Student: How does a binder hold a surface where acidic side chains sit right beside greasy ones? That is the problem at this site on bacterial acyl carrier protein.

The target sequence is MNVAEVYPKVREIIADVLVIDEEEISLNSSLIEDLGAESIDFLDLVFQLEKEFKIKIPRGQLEKNARGDLAEDEFEKGGILTTSGLQALKNYLSEVPADRFKENMKVNEIPVLFTVETFCKLVISAIAQQQATETVA

The starting minibinder, 86 residues long, is QFFSWLFRMAKENIDERLKKAKKMRKGFDKRVKAFEALVKAAKGSEDPAERREVKKRFEKKHRMYERKKRRVKILERLKEILEEEQ

A model of the two together, with the target as the first chain:
Amino acid sequence: MNVAEVYPKVREIIADVLVIDEEEISLNSSLIEDLGAESIDFLDLVFQLEKEFKIKIPRGQLEKNARGDLAEDEFEKGGILTTSGLQALKNYLSEVPADRFKENMKVNEIPVLFTVETFCKLVISAIAQQQATETVA
Amino acid sequence: QFFSWLFRMAKENIDERLKKAKKMRKGFDKRVKAFEALVKAAKGSEDPAERREVKKRFEKKHRMYERKKRRVKILERLKEILEEEQ
């Protein structure tokens, strides 16, 4: 499963969640800055993606993936990303242009970075994880 | 040990957010019902373009109402999760 395979359905779901036309959406669209999403819309989106793709997206999966092997206090302190945390985030969100990341970025600003491709990658990861579980079972 | 940036972003002022969302849902319920009456009146129109436009506007308003309803449900679920973590 790759981005091109999931993108059409992810785009359709985003259009429905945000009540916008699909033509407004491209793979590199920022949900907040380009499409007008609010913070709660991300939770709505995750829920609708789980329903459509019949998957479960653990409620810390984005954070866990971005942090990698960093301890929590190595990733952020007082709600502000450390230097190591910011680099780990850049590596995880490789689809986001580097100039969108700022020094001393706040953790609650991270969702501003999320693009349509970010959610495509999330869905692909969750599908792969669920298929591995079903195979072992 | 549940972590989520989306969860952190949404949990601030959860009671205020829920109160606002319920108020918005109630307001949209009234608007959709009022607009539904206008759609029924427009069905008698001889102009097909008028009928298409009114239907399109109603469908969009109904989708907005459904979005407001989902927002309330999501915030209620989030509040339950926060209470369980305590």
């Amino acid at each position: 499963m790759n981005v091109a395979e999931v993108y059409p359905k992810v785009r359709e779901i985003i259009a429905d969640v945000l009540v916008i036309d699909e033509e407004e959406i491209s793979l590199n669209s920022s949900l907040i800055e380009d499409l007008g999403a609010e913070s709660i819309d991300f939770l709505d989106l995750v829920f609708q993606l789980e329903k459509e793709f019949k998957i479960k997206i653990p409620r810390g999966q984005l954070e866990k993936n971005a942090r990698g092997d960093l301890a929590e206090d190595e990733f952020e302190k007082g709600g502000i990303l450390t230097t190591s945390g910011l680099q780990a985030l850049k590596n995880y969100l490789s689809e986001v242009p580097a100039d969108r990341f700022k020094e001393n970025m706040k953790v609650n600003e991270i969702p501003v970075l999320f693009t349509v491709e970010t959610f495509c990658k999330l869905v692909i990861s969750a599908i792969a994880q669920q298929q591995a579980t079903e195979t072992v079972a | 040990q549940f972590f989520s940036w989306l969860f952190r972003m949404a949990k601030e002022n959860i009671d205020e957010r829920l109160k606002k969302a319920k108020k918005m849902r109630k307001g949209f319920d009234k608007r959709v019902k009022a607009f539904e009456a206008l759609v029924k009146a427009a069905k008698g129109s001889e102009d097909p373009a008028e009928r298409r436009e009114v239907k399109k506007r109603f469908e969009k308003k109904h989708r907005m109402y459904e979005r407001k309803k989902r927002r309330v449900k999501i915030l209620e679920r989030l509040k339950e999760i926060l209470e369980e973590e305590q």

Tutor: It has to cover the hydrocarbon without stranding the charges. Its first and third helices face the target. All structures and binding effects here are computational predictions, with no experimental measurement behind them.

Student: Each candidate makes swaps in the incumbent, the best binder so far. What about leucine in place of Trp5 and glutamate in place of Phe7?

Tutor: The pair is predicted to be harmless but no gain, so the incumbent stays. In the first helix, Trp5 spreads across six target residues, including Leu62, Ile110 and Phe114, while the smaller leucine meets Val107 and Pro111. Phe7 has no steady partner, whereas glutamate rests on the target's Leu43 and forms a salt bridge with its Arg59. Loss and gain may cancel.

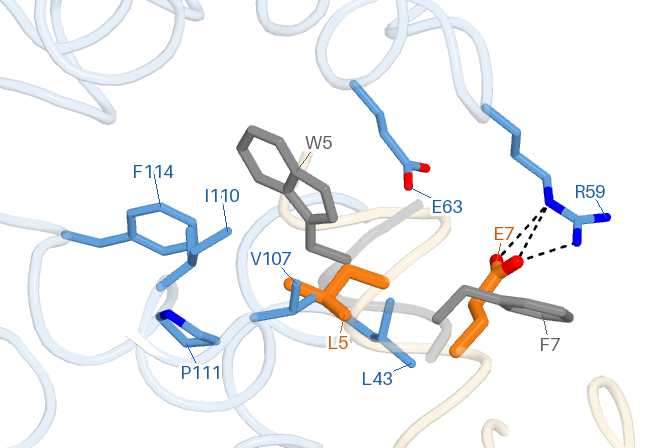
Leucine for Trp5 and glutamate for Phe7 near the target's Leu43, Arg59 and Val107, with old side chains gray, new ones orange and target residues blue. Throughout, dashed lines are the polar contacts of just the one model drawn; the text goes by what most predictions agree on, which may be fewer bonds.

Student: And asparagine in place of Arg63, with tyrosine in place of Arg70?

Tutor: That candidate is expected to be a much weaker binder. These third-helix arginines pair with the target's Asp16 and Asp44, respectively. Neither replacement is charged, and no reliable pose emerges, plausibly because both salt bridges go at once.

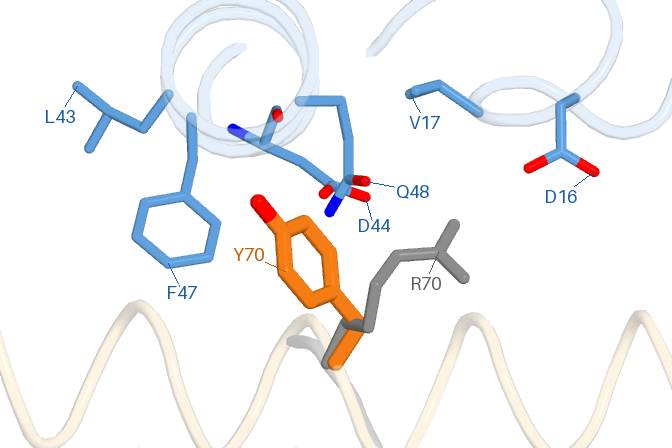
Tyrosine for Arg70, laid onto the earlier pose, near the target's Val17 and Asp44.

Student: Suppose we put tryptophan in place of Phe2, arginine in place of Lys60 and glutamine in place of Arg71?

Tutor: This outperforms in silico and becomes the incumbent. Position 2, in the opening loop, moves from the target's Arg59 to its Leu43, and Arg60 only grazes Val19, which the lysine lay against. Gln71 replaces salt bridges to the target's Glu38 and Asp41 with hydrogen bonds, still touching Ile40. Meanwhile the binder's Lys68 pairs with Glu38, and its Arg67 shifts its backbone hydrogen bonding from Val17 to Leu18 and Gly36. No single swap can take the credit.

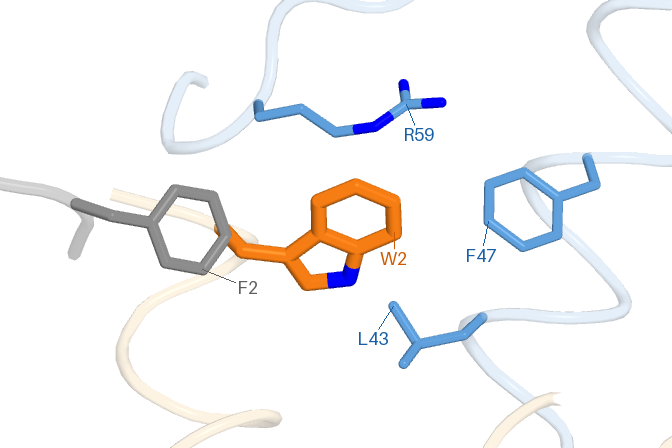
Tryptophan for Phe2, with the old binder laid onto the new pose, near the target's Leu43, Phe47 and Arg59.

Student: What happens with tryptophan in place of Phe3, aspartate in place of Arg63 and histidine in place of Arg67?

Tutor: The set is predicted to be very harmful, leaving the binding position uncertain. Phe3 only skims the target, and Arg63 lies on its Val19. Arg67 does more, bridging to the target's Asp41 as well as bonding to its backbone. Histidine probably lacks the reach and charge, while aspartate brings acid to an acidic surface.

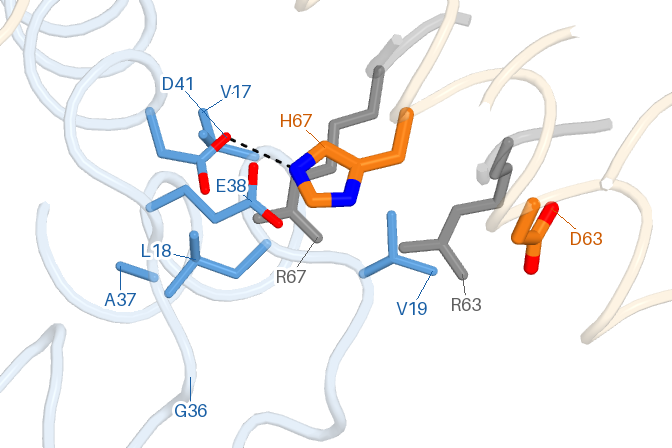
Histidine for Arg67 and aspartate for Arg63 near the target's Leu18, Val19, Gly36 and Asp41.

Student: How about phenylalanine in place of Met9 and leucine in place of Ile74?

Tutor: That is superior by the score, and both carry forward. Met9 touches the target's Ser39 and Pro111; the ring keeps those and adds Ile32, Phe42 and Val112, suggesting that it fills a hydrophobic hollow more completely. Leu74 retains the target's Ile40 and Asp44 and trades Leu43 for Phe47, so it may contribute too.

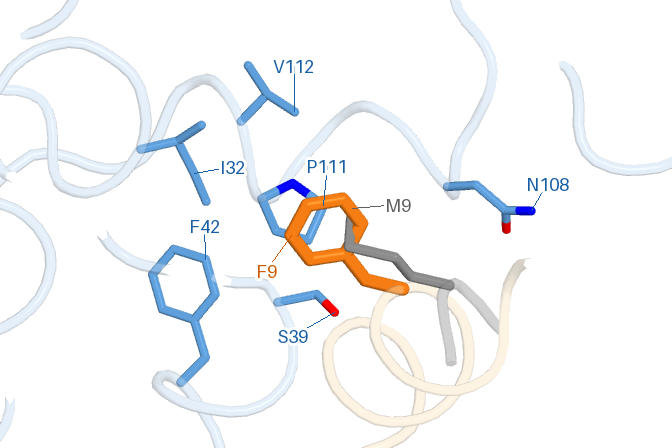
Phenylalanine for Met9 among the target's Ile32, Phe42, Pro111 and Val112.

Student: What of isoleucine in place of Arg67, valine in place of Arg70 and isoleucine in place of Leu75?

Tutor: It underperforms badly in silico, with no trustworthy pose. The arginines supply salt bridges to the target's Asp41 and Asp44, plus hydrogen bonds to its backbone, and branched hydrocarbons can offer neither. That seems a likelier cause than reshaping Leu75, which leans on the target's Ile40.

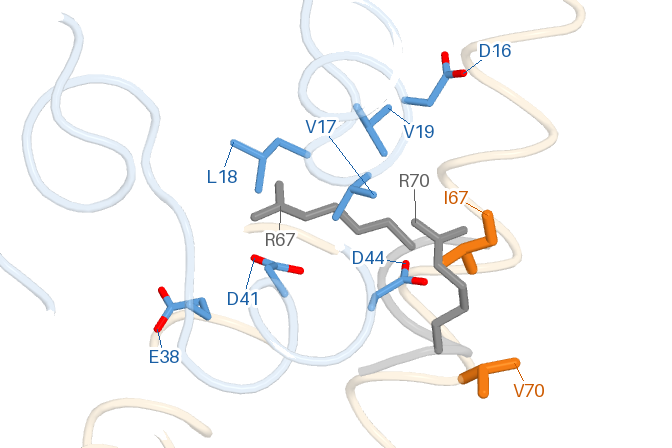
Isoleucine for Arg67 and valine for Arg70 near the target's Val17, Leu18, Asp41 and Asp44.

Student: And tyrosine in place of Phe9, threonine in place of Ala10 and lysine in place of Arg67?

Tutor: This is expected to be a weaker binder. The pose shifts, and Tyr9 leaves the hollow, just brushing the target's Ser39, Ile40 and Leu43; perhaps its hydroxyl is hard to bury. Thr10 loses alanine's contact with Ile40. Lys67 keeps the bridge to Asp41 but not the backbone hydrogen bonds, which may need arginine's forked tip.

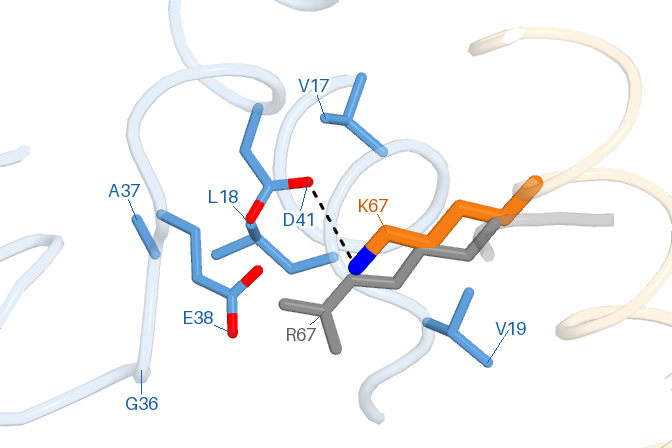
Lysine for Arg67 near the target's Leu18, Val19, Gly36 and Asp41.

Student: What if we revisit leucine in place of Trp5 and glutamate in place of Phe7, adding lysine in place of Arg63?

Tutor: Together they are predicted to be helpful, giving a new incumbent. Leu5 covers less than tryptophan but keeps the target's Leu62, Glu63, Val107 and Ile110. Glu7 again pairs with Arg59, and Lys63 lies on Val19 as arginine did. The binder's Glu12 also gains a hydrogen bond to the target's Asn108. Either the lysine or the swaps adopted in between could explain the difference from the earlier tie.

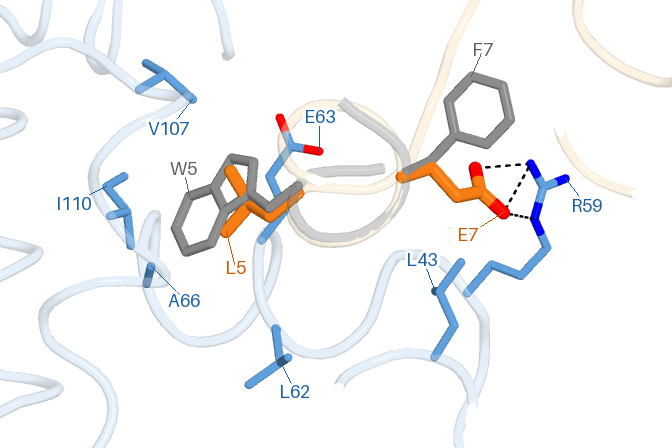
Leucine for Trp5 and glutamate for Phe7 near the target's Arg59, Leu62, Val107 and Ile110.

Student: How does the binder fare with threonine in place of Ser4, asparagine in place of Arg17 and alanine in place of Gln71?

Tutor: It is far inferior by the score, and its placement is unresolved. Ser4 has little contact to lose, but Arg17, in the second helix, hydrogen-bonds to the target's Ser39, and Gln71 to Glu38 and Asp41. Shortening both may remove too much polar support.

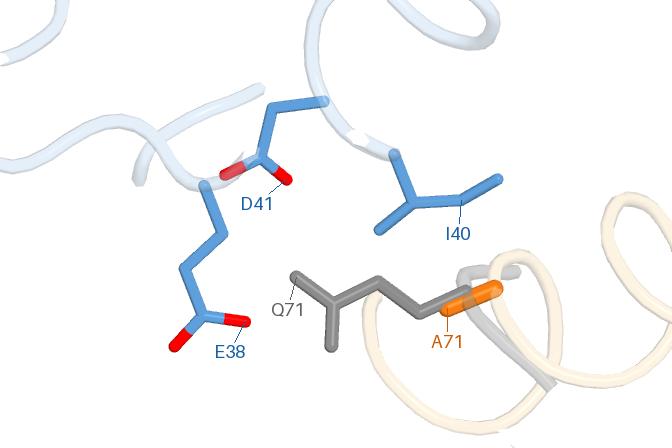
Alanine for Gln71 near the target's Glu38, Ile40 and Asp41.

Student: And glutamine in place of Glu7, with leucine in place of Arg70?

Tutor: Those are predicted to be severely harmful, and no dependable pose remains. Each removes a charge from a salt bridge, one with the target's Arg59 and one with its Asp44. Leucine also cannot copy arginine's hydrogen bond to the Val17 backbone. Either loss could matter.

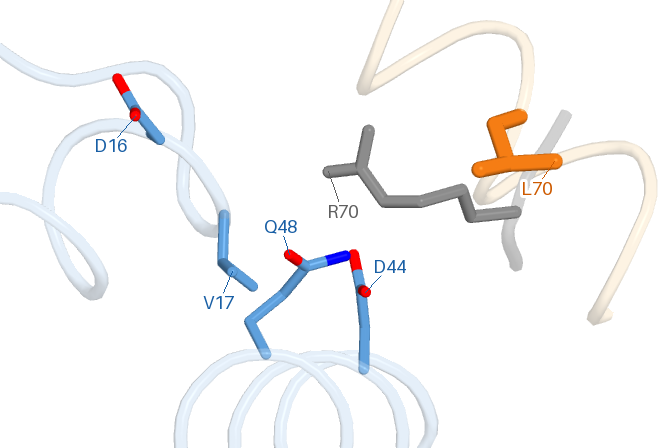
Leucine for Arg70 near the target's Val17 and Asp44.

Student: What about glutamate in place of Arg17, phenylalanine in place of Met64 and proline in place of Arg70?

Tutor: The candidate strongly underperforms in silico and finds no convincing fit. Met64 rests on the target's Val19, where a ring may sit differently. More suspect are the charge reversal at 17, near the target's Glu38, and the proline, which gives up the Asp44 bridge and tends to break helices.

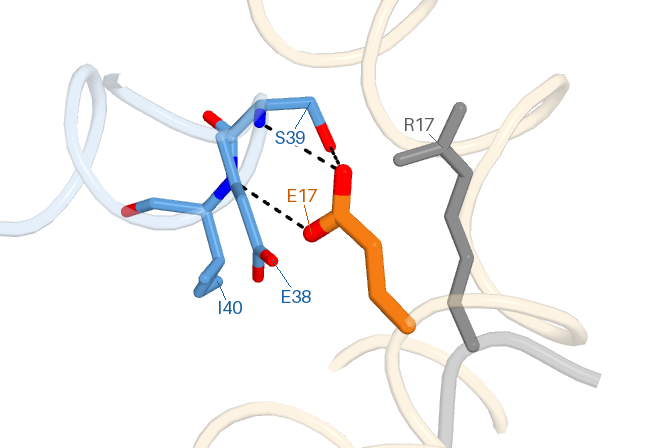
Glutamate for Arg17 near the target's Glu38, Ser39 and Ile40.

Student: Suppose we use proline in place of Trp2 and glutamine in place of Glu12?

Tutor: This is expected to be a stronger binder, and it takes over as incumbent. Tryptophan by now lies against the target's Arg59; proline, easier to accommodate in a loop, hydrogen-bonds to it through the backbone. Gln12 keeps the bond to the target's Asn108 and adds Glu109, which a glutamate would tend to repel. Both may help.

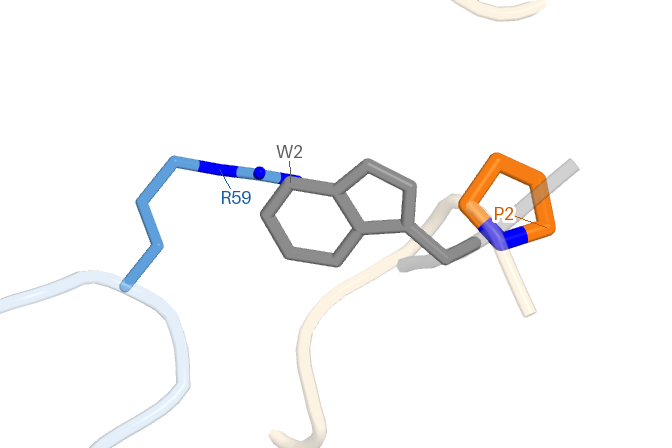
Proline for Trp2 beside the target's Arg59.

Student: Then what of threonine in place of Ser4, methionine in place of Phe9 and alanine in place of Gln71?

Tutor: The result is greatly inferior by the score. Thr4 keeps the target's Arg59 and adds Gly60, but Met9 gives up Glu109 and Val112. Ala71 loses both hydrogen bonds and scarcely reaches Ile40. The design probably suffers from loosening its hold with both helices.

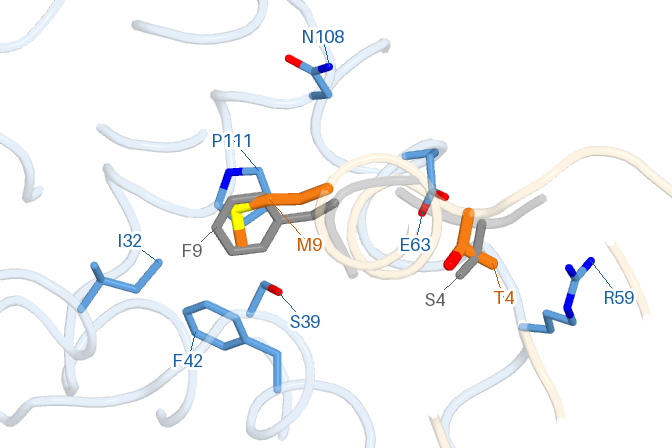
Methionine for Phe9 and threonine for Ser4 near the target's Ile32, Phe42, Pro111 and Arg59.

Student: And tryptophan in place of Arg8, leucine in place of Arg17 and isoleucine in place of Leu75?

Tutor: That combination is predicted to be very harmful. Trp8 touches the target's Val107 and Asn108 but forfeits arginine's salt bridge to Glu76. Leu17 loses a faint contact with Ser39, while Ile75 stays on Ile40. The binder's Pro2, Leu5 and Leu6 also shed contacts, so the bulky ring may unsettle that end.

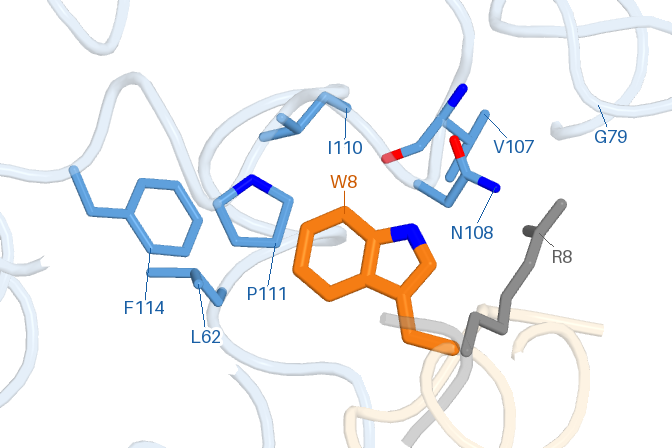
Tryptophan for Arg8 near the target's Val107, Asn108 and Ile110.

Student: What about glutamate in place of Met64 and alanine in place of Gln71?

Tutor: It is expected to be a far weaker binder. Glu64 still meets the target's Val19 but adds negative charge near acidic residues. Ala71 again abandons Glu38 and Asp41, and the binder's Arg67 loses its bond to the Gly36 backbone. That polar network seems to fray.

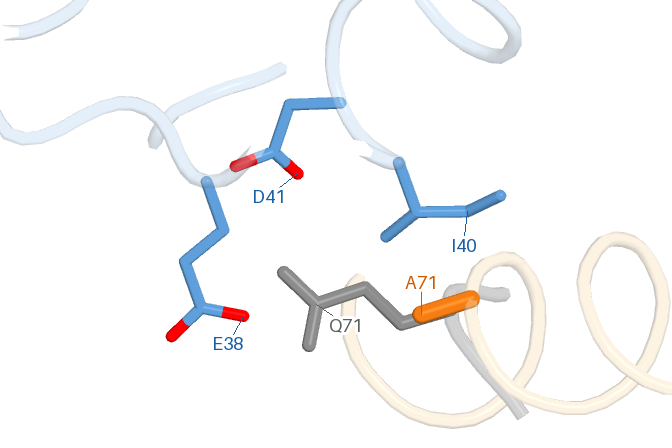
Alanine for Gln71 beside the target's Glu38, Ile40 and Asp41.

Student: And those same two swaps, plus tyrosine in place of Leu75?

Tutor: This underperforms the incumbent in silico, though less severely. The same hydrogen bonds disappear, and Tyr75 sits on the target's Ile40 as leucine does. Tyrosine may soften the loss, but the contacts don't show how.

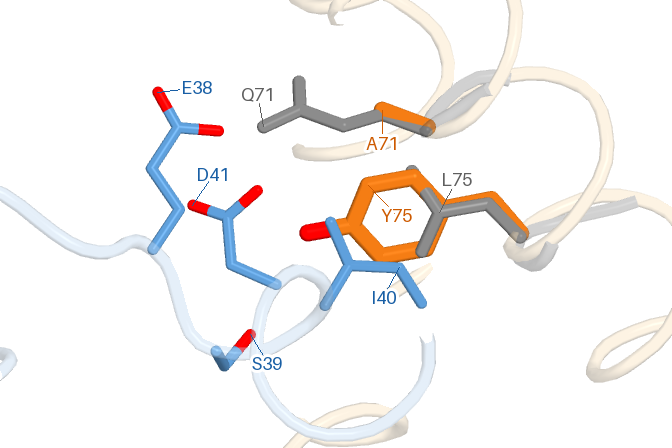
Alanine for Gln71 and tyrosine for Leu75 near the target's Glu38, Ile40 and Asp41.

Student: Which design comes out best overall?

Tutor: The one that introduces Pro2 and Gln12, also carrying Leu5, Glu7, Phe9, Arg60, Lys63, Gln71 and Leu74. It is far superior to the start by the score, with a confidently predicted interface.

Its sequence is QPFSLLERFAKQNIDERLKKAKKMRKGFDKRVKAFEALVKAAKGSEDPAERREVKKRFERKHKMYERKKRQVKLLERLKEILEEEQ

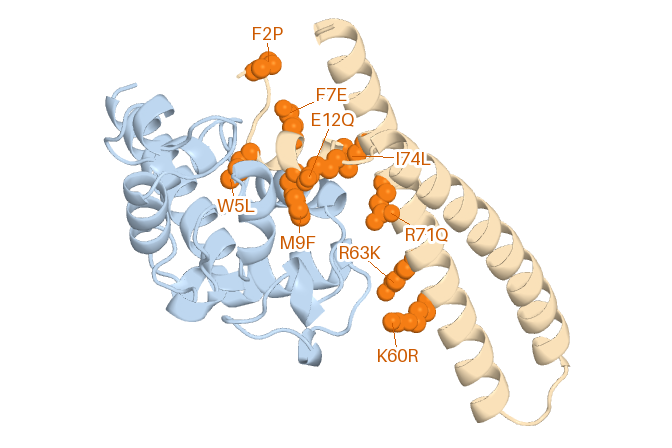
The whole final complex, with the target pale blue, the binder pale orange and side chains that differ from the start as orange spheres.

Student: So what does this target want from a binder?

Tutor: The predictions favor a hydrophobic first helix edged with polar partners. Leucines at 5 and 6 and phenylalanine at 9 cover the target's patch around Phe42 and Pro111, while Glu7, Arg8 and Gln12 meet its Arg59, Glu76 and Glu109, respectively.

On the third helix, they favor arginines at 67 and 70, which engage both the target's acids and its backbone, glutamine at 71 for Glu38 and Asp41, a positive side chain at 63, and leucines at 74 and 75 over Ile40.

They argue against replacing either of those arginines, trimming 71 to alanine, adding acid at 63 or 64, or exchanging Phe9 for tyrosine or methionine. Since these swaps come in groups, each warning is an inference.